# Side-chain replacements in a minibinder against a LuxR family regulator

The target is a LuxR family transcriptional regulator from Pseudomonadota.

Target sequence: MDRKRELKQQYKDTPRLMGVYRVVNKTTGRSLVEVGRDVNARLNRHLTELRFGKHPNRQLQADWNLLGAEAFDFELIEALKPLDKPDYDPEEDLELLLAMTLERSEFDKERLYNR

Starting binder sequence: SKPGSPASQAAIAEIEAVVEEIEAEIEATPGMTQDEKKELVRKANMKFRNAIREHAGSKPSSEVMDKFDEAVRYLERKIYSQ

The two are predicted to dock like this:
């Protein structure tokens, strides 16, 4: 079995992680809380934007610039297991997951970067 | 308000079962740290979400969501008041 065929099989066997995640300021507990179909890609984008000073959330970028990268964590809150059916569209499940997550007191409006 | 459908009734029953399970864990775990309390709330929310998704789907009735809201508030009060 050649290496190209093995790598192709590896990509097929690595499902994208869906769910609700956050970027959290450890100093204050203030969080940006979002859902995504590819959590790792979304978190990597946030990290890149913050590192380059180009994050669209002005307050999050300002806090990052002031406190530095080590003050922040990038973490999964909860994974969403997709339903086993053809052409599954997770949009409504992700919206429900976000709404239920934001009911926790940890995510009161004052503790969010979300506008 | 509308009578509970079988799907809504099943979701509510499972939400109540999760509350009882988490209550038992609270009583079995005196002296939780702040991080352990947060983790228990996360565990409870995950179980509530699974119960709602399994029985009521992605658009649960207002009756189910009201029960979820009540259950989360009750458990947070109990967990964080220790």
């Amino acid at each position: 079995m050649d290496r190209k065929r093995e790598l192709k099989q590896q990509y097929k066997d690595t499902p994208r992680l869906m769910g609700v995640y956050r970027v959290v300021n450890k100093t204050t507990g203030r969080s940006l809380v979002e859902v995504g179909r590819d959590v790792n890609a979304r978190l990597n984008r946030h990290l890149t934007e913050l590192r380059f000073g180009k994050h669209p959330n002005r307050q999050l970028q300002a806090d990052w610039n002031l406190l530095g990268a080590e003050a922040f964590d990038f973490e999964l809150i909860e994974a969403l297991k997709p339903l086993d059916k053809p052409d599954y569209d997770p949009e409504e499940d992700l919206e429900l997951l976000l709404a239920m997550t934001l009911e926790r007191s940890e995510f009161d409006k004052e503790r969010l970067y979300n506008r | 308000s509308k009578p509970g459908s079988p799907a809504s009734q099943a979701a509510i029953a499972e939400i109540e079962a999760v509350v009882e399970e988490i209550e038992a864990e609270i009583e079995a775990t005196p002296g939780m740290t702040q991080d352990e309390k947060k983790e228990l709330v996360r565990k409870a929310n995950m179980k509530f979400r699974n119960a709602i998704r399994e029985h009521a789907g992605s658009k649960p009735s207002s009756e189910v969501m009201d029960k979820f809201d009540e259950a989360v508030r009750y458990l947070e009060r109990k967990i964080y008041s220790q």

All structures here are computed, so every effect on binding is a prediction rather than a measurement.

1. The starting binder serves as the template and receives glutamine in place of Glu76. This helix 3 glutamate lies against the target's Arg104 and hydrogen bonds to both the side chain and backbone of Ser105. The variant ranks far worse and has no reliable modeled pose. Glutamine has nearly the same shape, which suggests that the negative charge, or a second oxygen to accept hydrogen bonds, matters here.

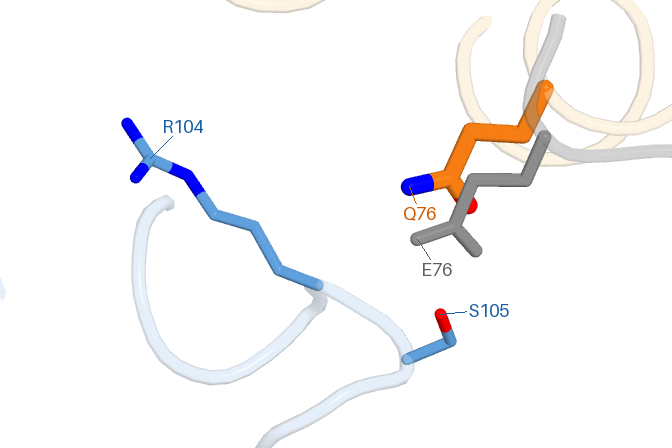
Glutamine (orange) in place of Glu76 (gray), with target residues Arg104 and Ser105 (blue). The close-ups each come from a single predicted structure, whose polar contacts are dashed; the text follows the consensus of the predictions, so the two can differ.

2. Lysine goes in place of Asn45, a helix 2 residue that touches target Arg104 and hydrogen bonds to the backbone of target Met100. The result is expected to be a much weaker binder. Its placement is uncertain, but lysine probably forfeits the short hydrogen bond while bringing a positive charge near the arginine.

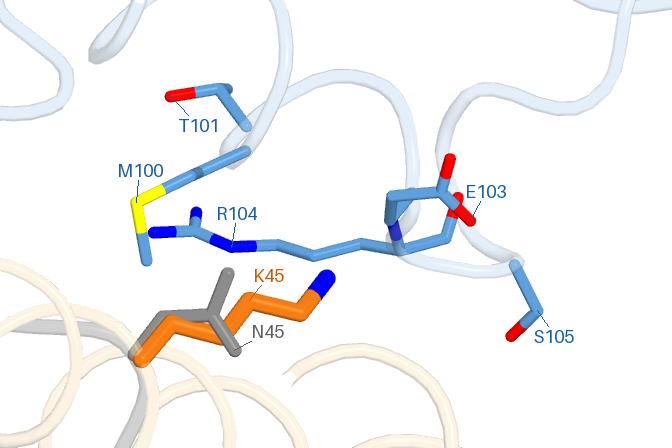
Lysine in place of Asn45, overlaid on the template's pose near target Met100 and Arg104.

3. This trial puts leucine in place of Ile52, which rests on target Met100 from helix 2. The design ranks far worse, and no dependable complex emerges. Because the two side chains are hydrophobic isomers, the position of the branch may matter, though no contacts are available to confirm this.

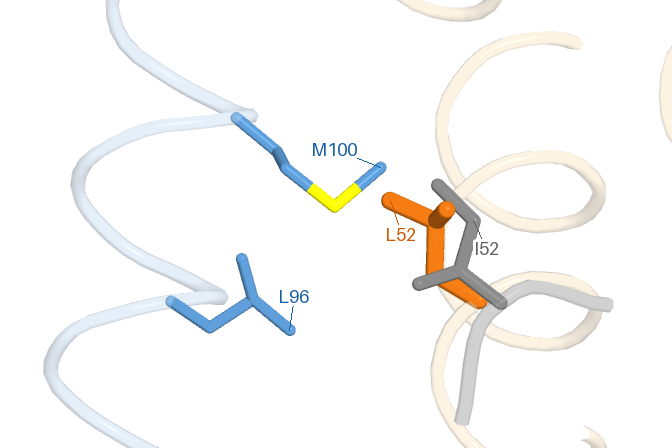
Leucine in place of Ile52, overlaid on the template's pose near target Leu96 and Met100.

4. Helix 3 takes isoleucine in place of Asp69, whose negative side chain lies against the target's likewise negative Glu103. A much stronger binder is expected, and it becomes the template. Ile69 still touches Glu103, so the likely benefit is contact without charge repulsion. Elsewhere, binder Ser58 shifts its hydrogen bond from target Asp93 to Glu92.

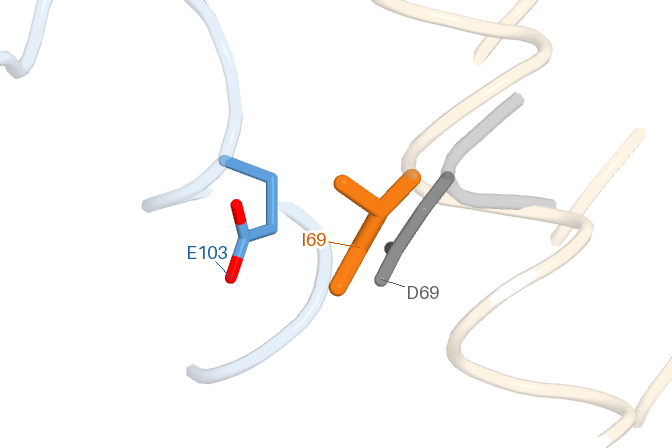
Isoleucine in place of Asp69, beside target Glu103.

5. Phenylalanine is tried in place of Arg49, which reaches from helix 2 to form a salt bridge with target Glu78 and touch Leu97 and Met100. This variant ranks better and is carried forward as the template. The ring settles among the target's Leu80, Leu96, Leu97 and Met100, a hydrophobic patch that plausibly suits it more than a charged group. Binder Arg42 takes over the bridge to Glu78, and binder Lys38 gains one to target Glu106.

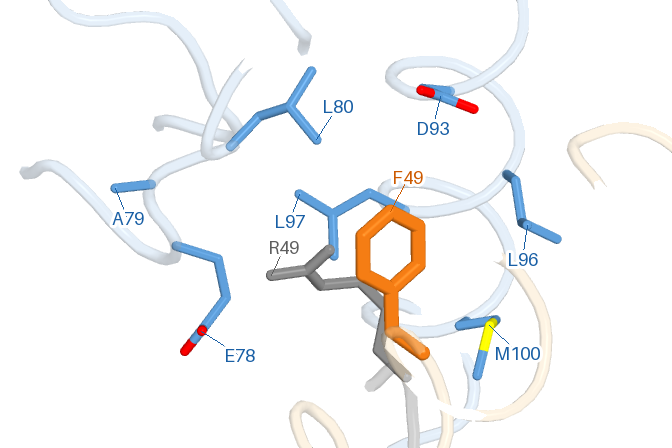
Phenylalanine in place of Arg49, with target Glu78, Leu80, Leu96, Leu97 and Met100.

6. The replacement is proline in place of Arg53 in helix 2. On the target, this arginine pairs with Asp93, touches Leu83 and hydrogen bonds to the Lys81 backbone. Predicted binding is much weaker, with no trustworthy pose. Proline can supply neither polar interaction and probably also distorts the helix.

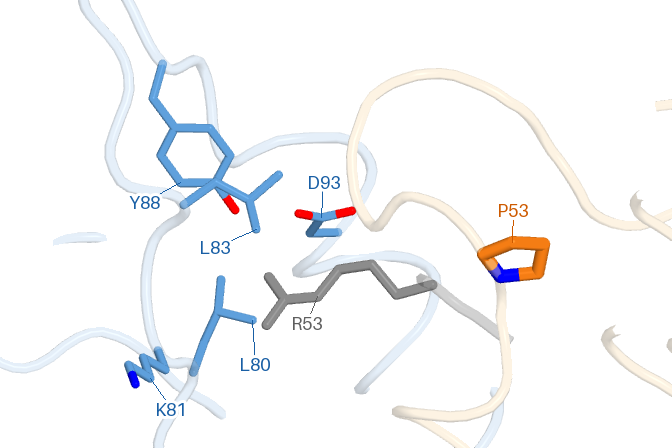
Proline in place of Arg53, overlaid on the template's pose near target Lys81, Leu83 and Asp93.

7. The loop between helices 2 and 3 receives tyrosine in place of Pro60, which contacts target Leu96. The ranking is about the same, so the template stays. Tyrosine also reaches Leu96, but binder Met65 no longer does, suggesting that the larger ring merely redistributes contact.

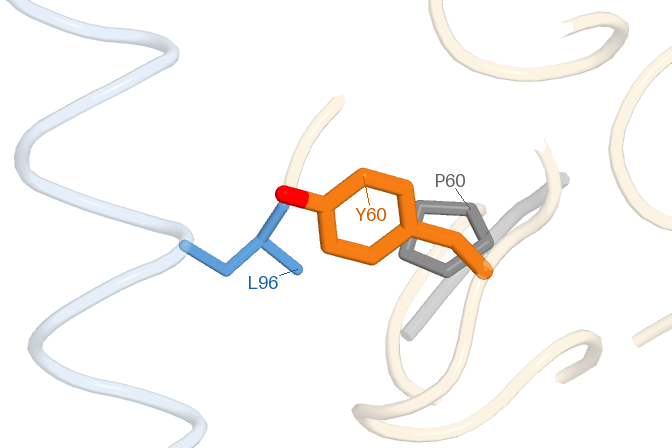
Tyrosine in place of Pro60, beside target Leu96.

8. Serine stands in place of Phe68, a helix 3 ring that leans on target Met100 and Glu103. Expected binding hardly changes, and phenylalanine is retained. Serine only grazes Met100, so the ring's contacts appear to be dispensable.

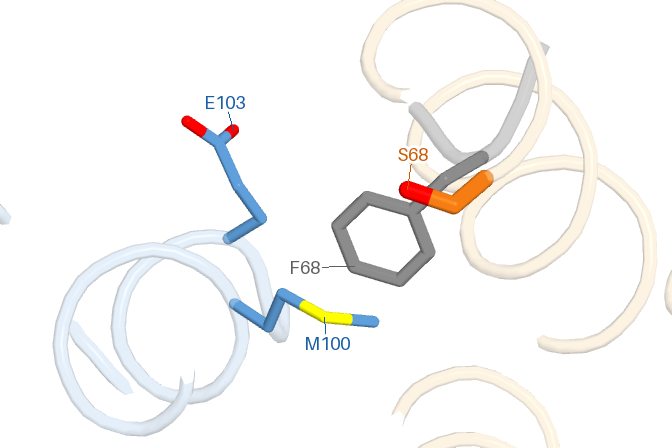
Serine in place of Phe68, with target Met100 and Glu103.

9. Asparagine goes in place of Lys59, a loop residue that forms a salt bridge with target Glu92. The variant ranks about level with the template and is not adopted. Asparagine hydrogen bonds to the same glutamate; either this compensates, or the bridge contributes little.

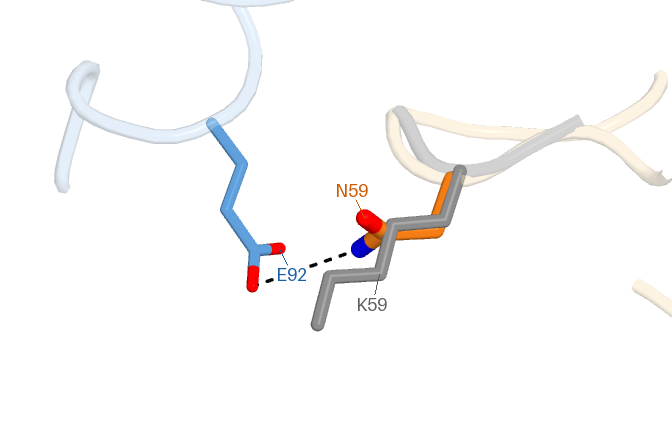
Asparagine in place of Lys59, beside target Glu92.

10. Tryptophan in place of Phe68 enlarges the ring that meets target Met100 and Glu103. Similar binding is expected, and the template stands. Tryptophan keeps both partners, while other contacts are gained and lost across the interface. Together with the serine result, this suggests that size matters little at position 68.

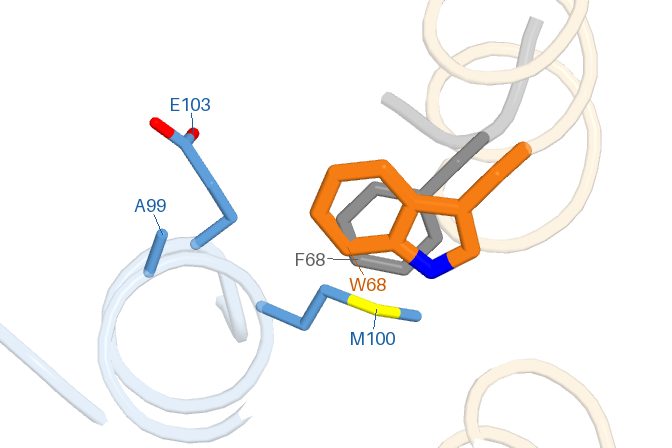
Tryptophan in place of Phe68, with target Ala99, Met100 and Glu103.

11. Helix 3 receives glutamate in place of Asp66, which has no persistent contact with the target. The ranking barely moves, and aspartate stays. Glutamate finds no steady partner either, as might be expected when the same charge is extended by only one carbon.

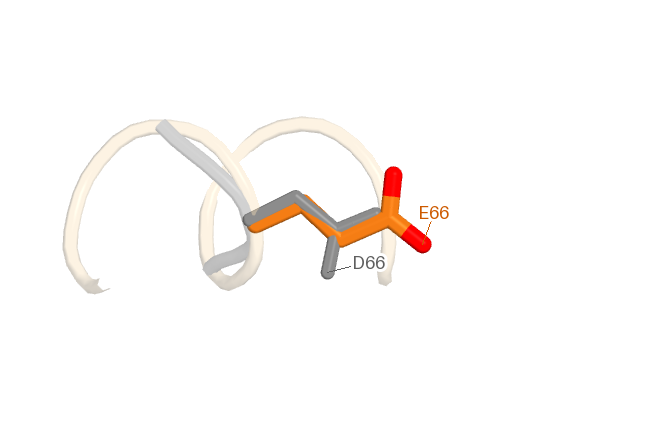
Glutamate in place of Asp66, with no target residue near enough to show.

12. Methionine in place of Lys59 removes the charge that pairs with target Glu92. The design ranks about equally, leaving the template unchanged. Methionine lies against Glu92 with neither a salt bridge nor a hydrogen bond. Of the two explanations in trial 9, this supports the idea that the bridge adds little.

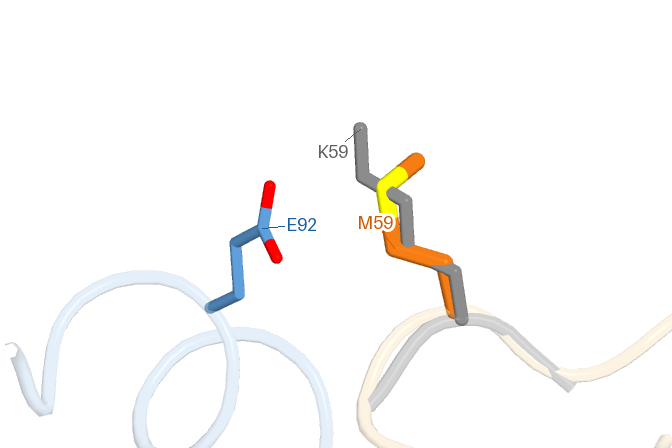
Methionine in place of Lys59, beside target Glu92.

13. Phenylalanine is put in place of Arg42, the helix 2 residue that now bridges to target Glu78 and touches target Arg104. This is expected to be a weaker binder and is set aside. The ring keeps only the Arg104 contact, and binder Asn45 loses its hold on target Met100 and Arg104. Either the missing charge or the disturbance of that neighbor could be responsible.

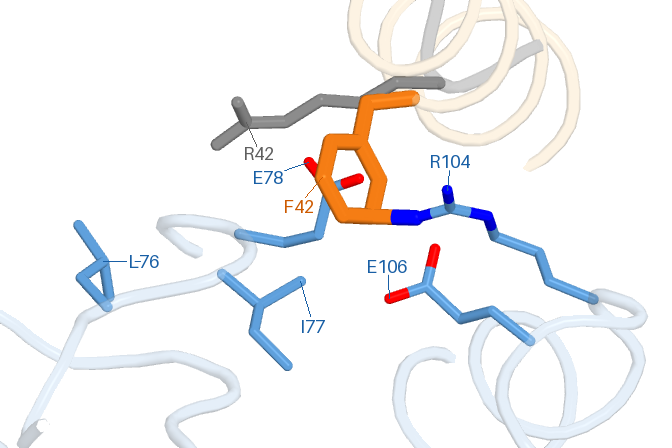
Phenylalanine in place of Arg42, with target Glu78, Arg104 and Glu106.

14. Lysine in place of Arg42 offers a different positive group where arginine meets target Glu78 and Arg104. The two designs rank about alike, and arginine is kept. Lysine touches Arg104 and also lacks the Glu78 bridge, but binder Asn45 keeps its contacts. Losing that bridge is therefore unlikely to explain trial 13 alone; a flexible, positive side chain may simply fit better than a rigid ring.

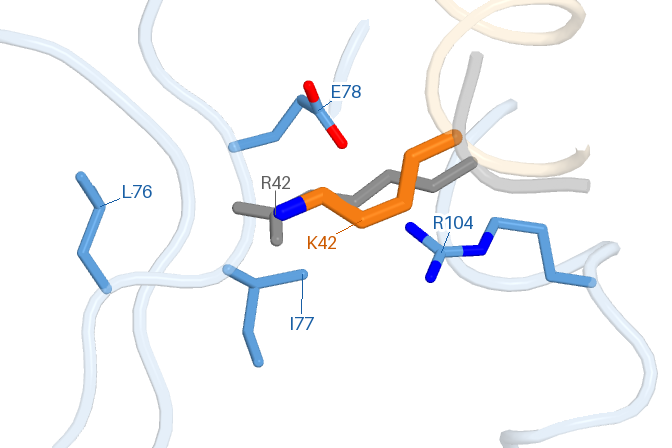
Lysine in place of Arg42, with target Glu78 and Arg104.

15. Arginine in place of Glu76 reverses the charge of the residue that touches target Arg104 and hydrogen bonds to Ser105. The variant ranks worse, so glutamate remains. The new arginine still touches Ser105 but trades those bonds for one to the backbone of target Glu103. As with glutamine, loss of the carboxylate is the likely cost. The penalty is smaller than in trial 1, although the templates differ.

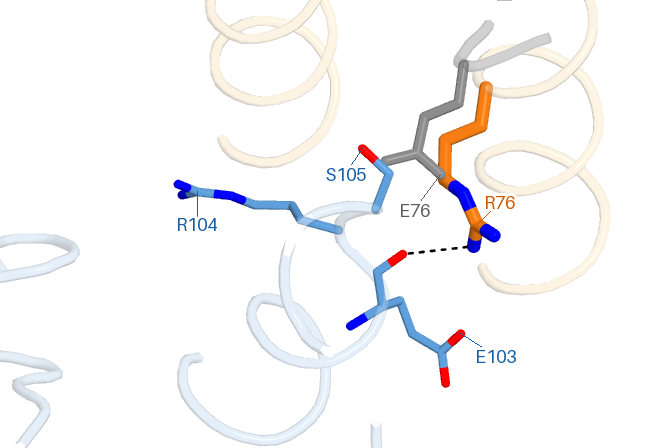
Arginine in place of Glu76, with target Glu103, Arg104 and Ser105.

16. Serine goes in place of Tyr80, a helix 3 residue that only brushes target Ser105. Predicted binding is essentially unchanged, and the template is kept. Serine makes no lasting target contact, consistent with a peripheral position. The bridge from binder Lys38 to target Glu106 disappears, as in several other neutral trials, so it too seems expendable.

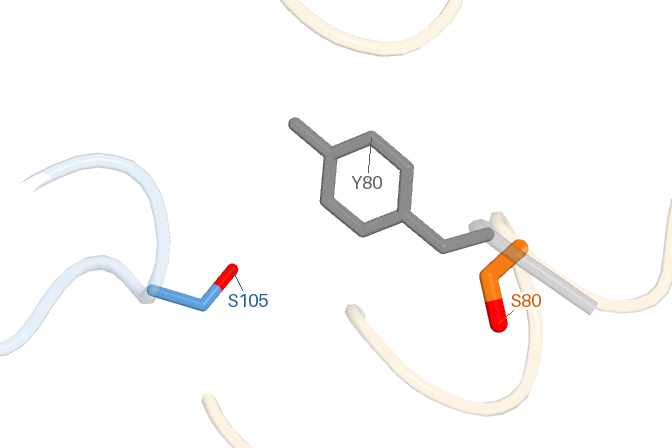
Serine in place of Tyr80, near target Ser105.

The best design overall comes from trial 5 and carries isoleucine in place of Asp69 and phenylalanine in place of Arg49. It ranks far better than the starting binder, and its interface is modeled with confidence.

Final binder sequence: SKPGSPASQAAIAEIEAVVEEIEAEIEATPGMTQDEKKELVRKANMKFFNAIREHAGSKPSSEVMDKFIEAVRYLERKIYSQ

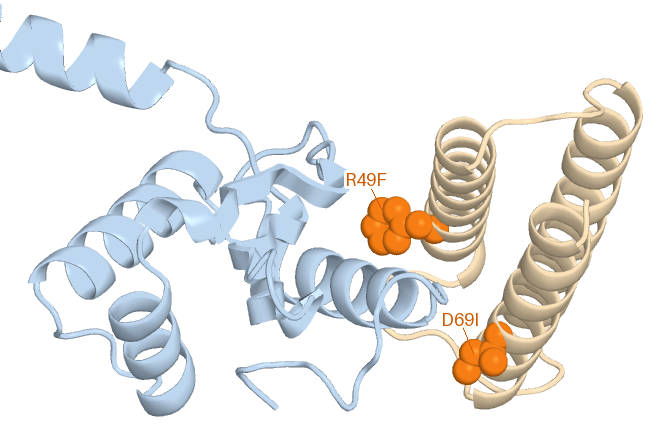
The final complex, with the target pale blue, the binder pale orange and the replaced side chains, Phe49 and Ile69, as orange spheres.

Against this target, the predictions favor a hydrophobic center flanked by specific polar contacts. In the center, binder position 49 suits an aromatic ring against the target's leucines and Met100, and position 52 prefers isoleucine to leucine. Position 69 does better with a nonpolar side chain than with an acid beside target Glu103. Around these, the favored binder residues are Asn45 for the target's Met100 backbone, Arg53 for its Asp93 and Lys81 backbone, and Glu76 for its Arg104 and Ser105. Position 42 accepts arginine or lysine.

The predictions disfavor phenylalanine at binder position 42, lysine at 45, proline at 53 and loss of the carboxylate at 76. Positions 59, 60, 66, 68 and 80 tolerate the replacements tried without gaining from them, even though several touch the target in the modeled complex.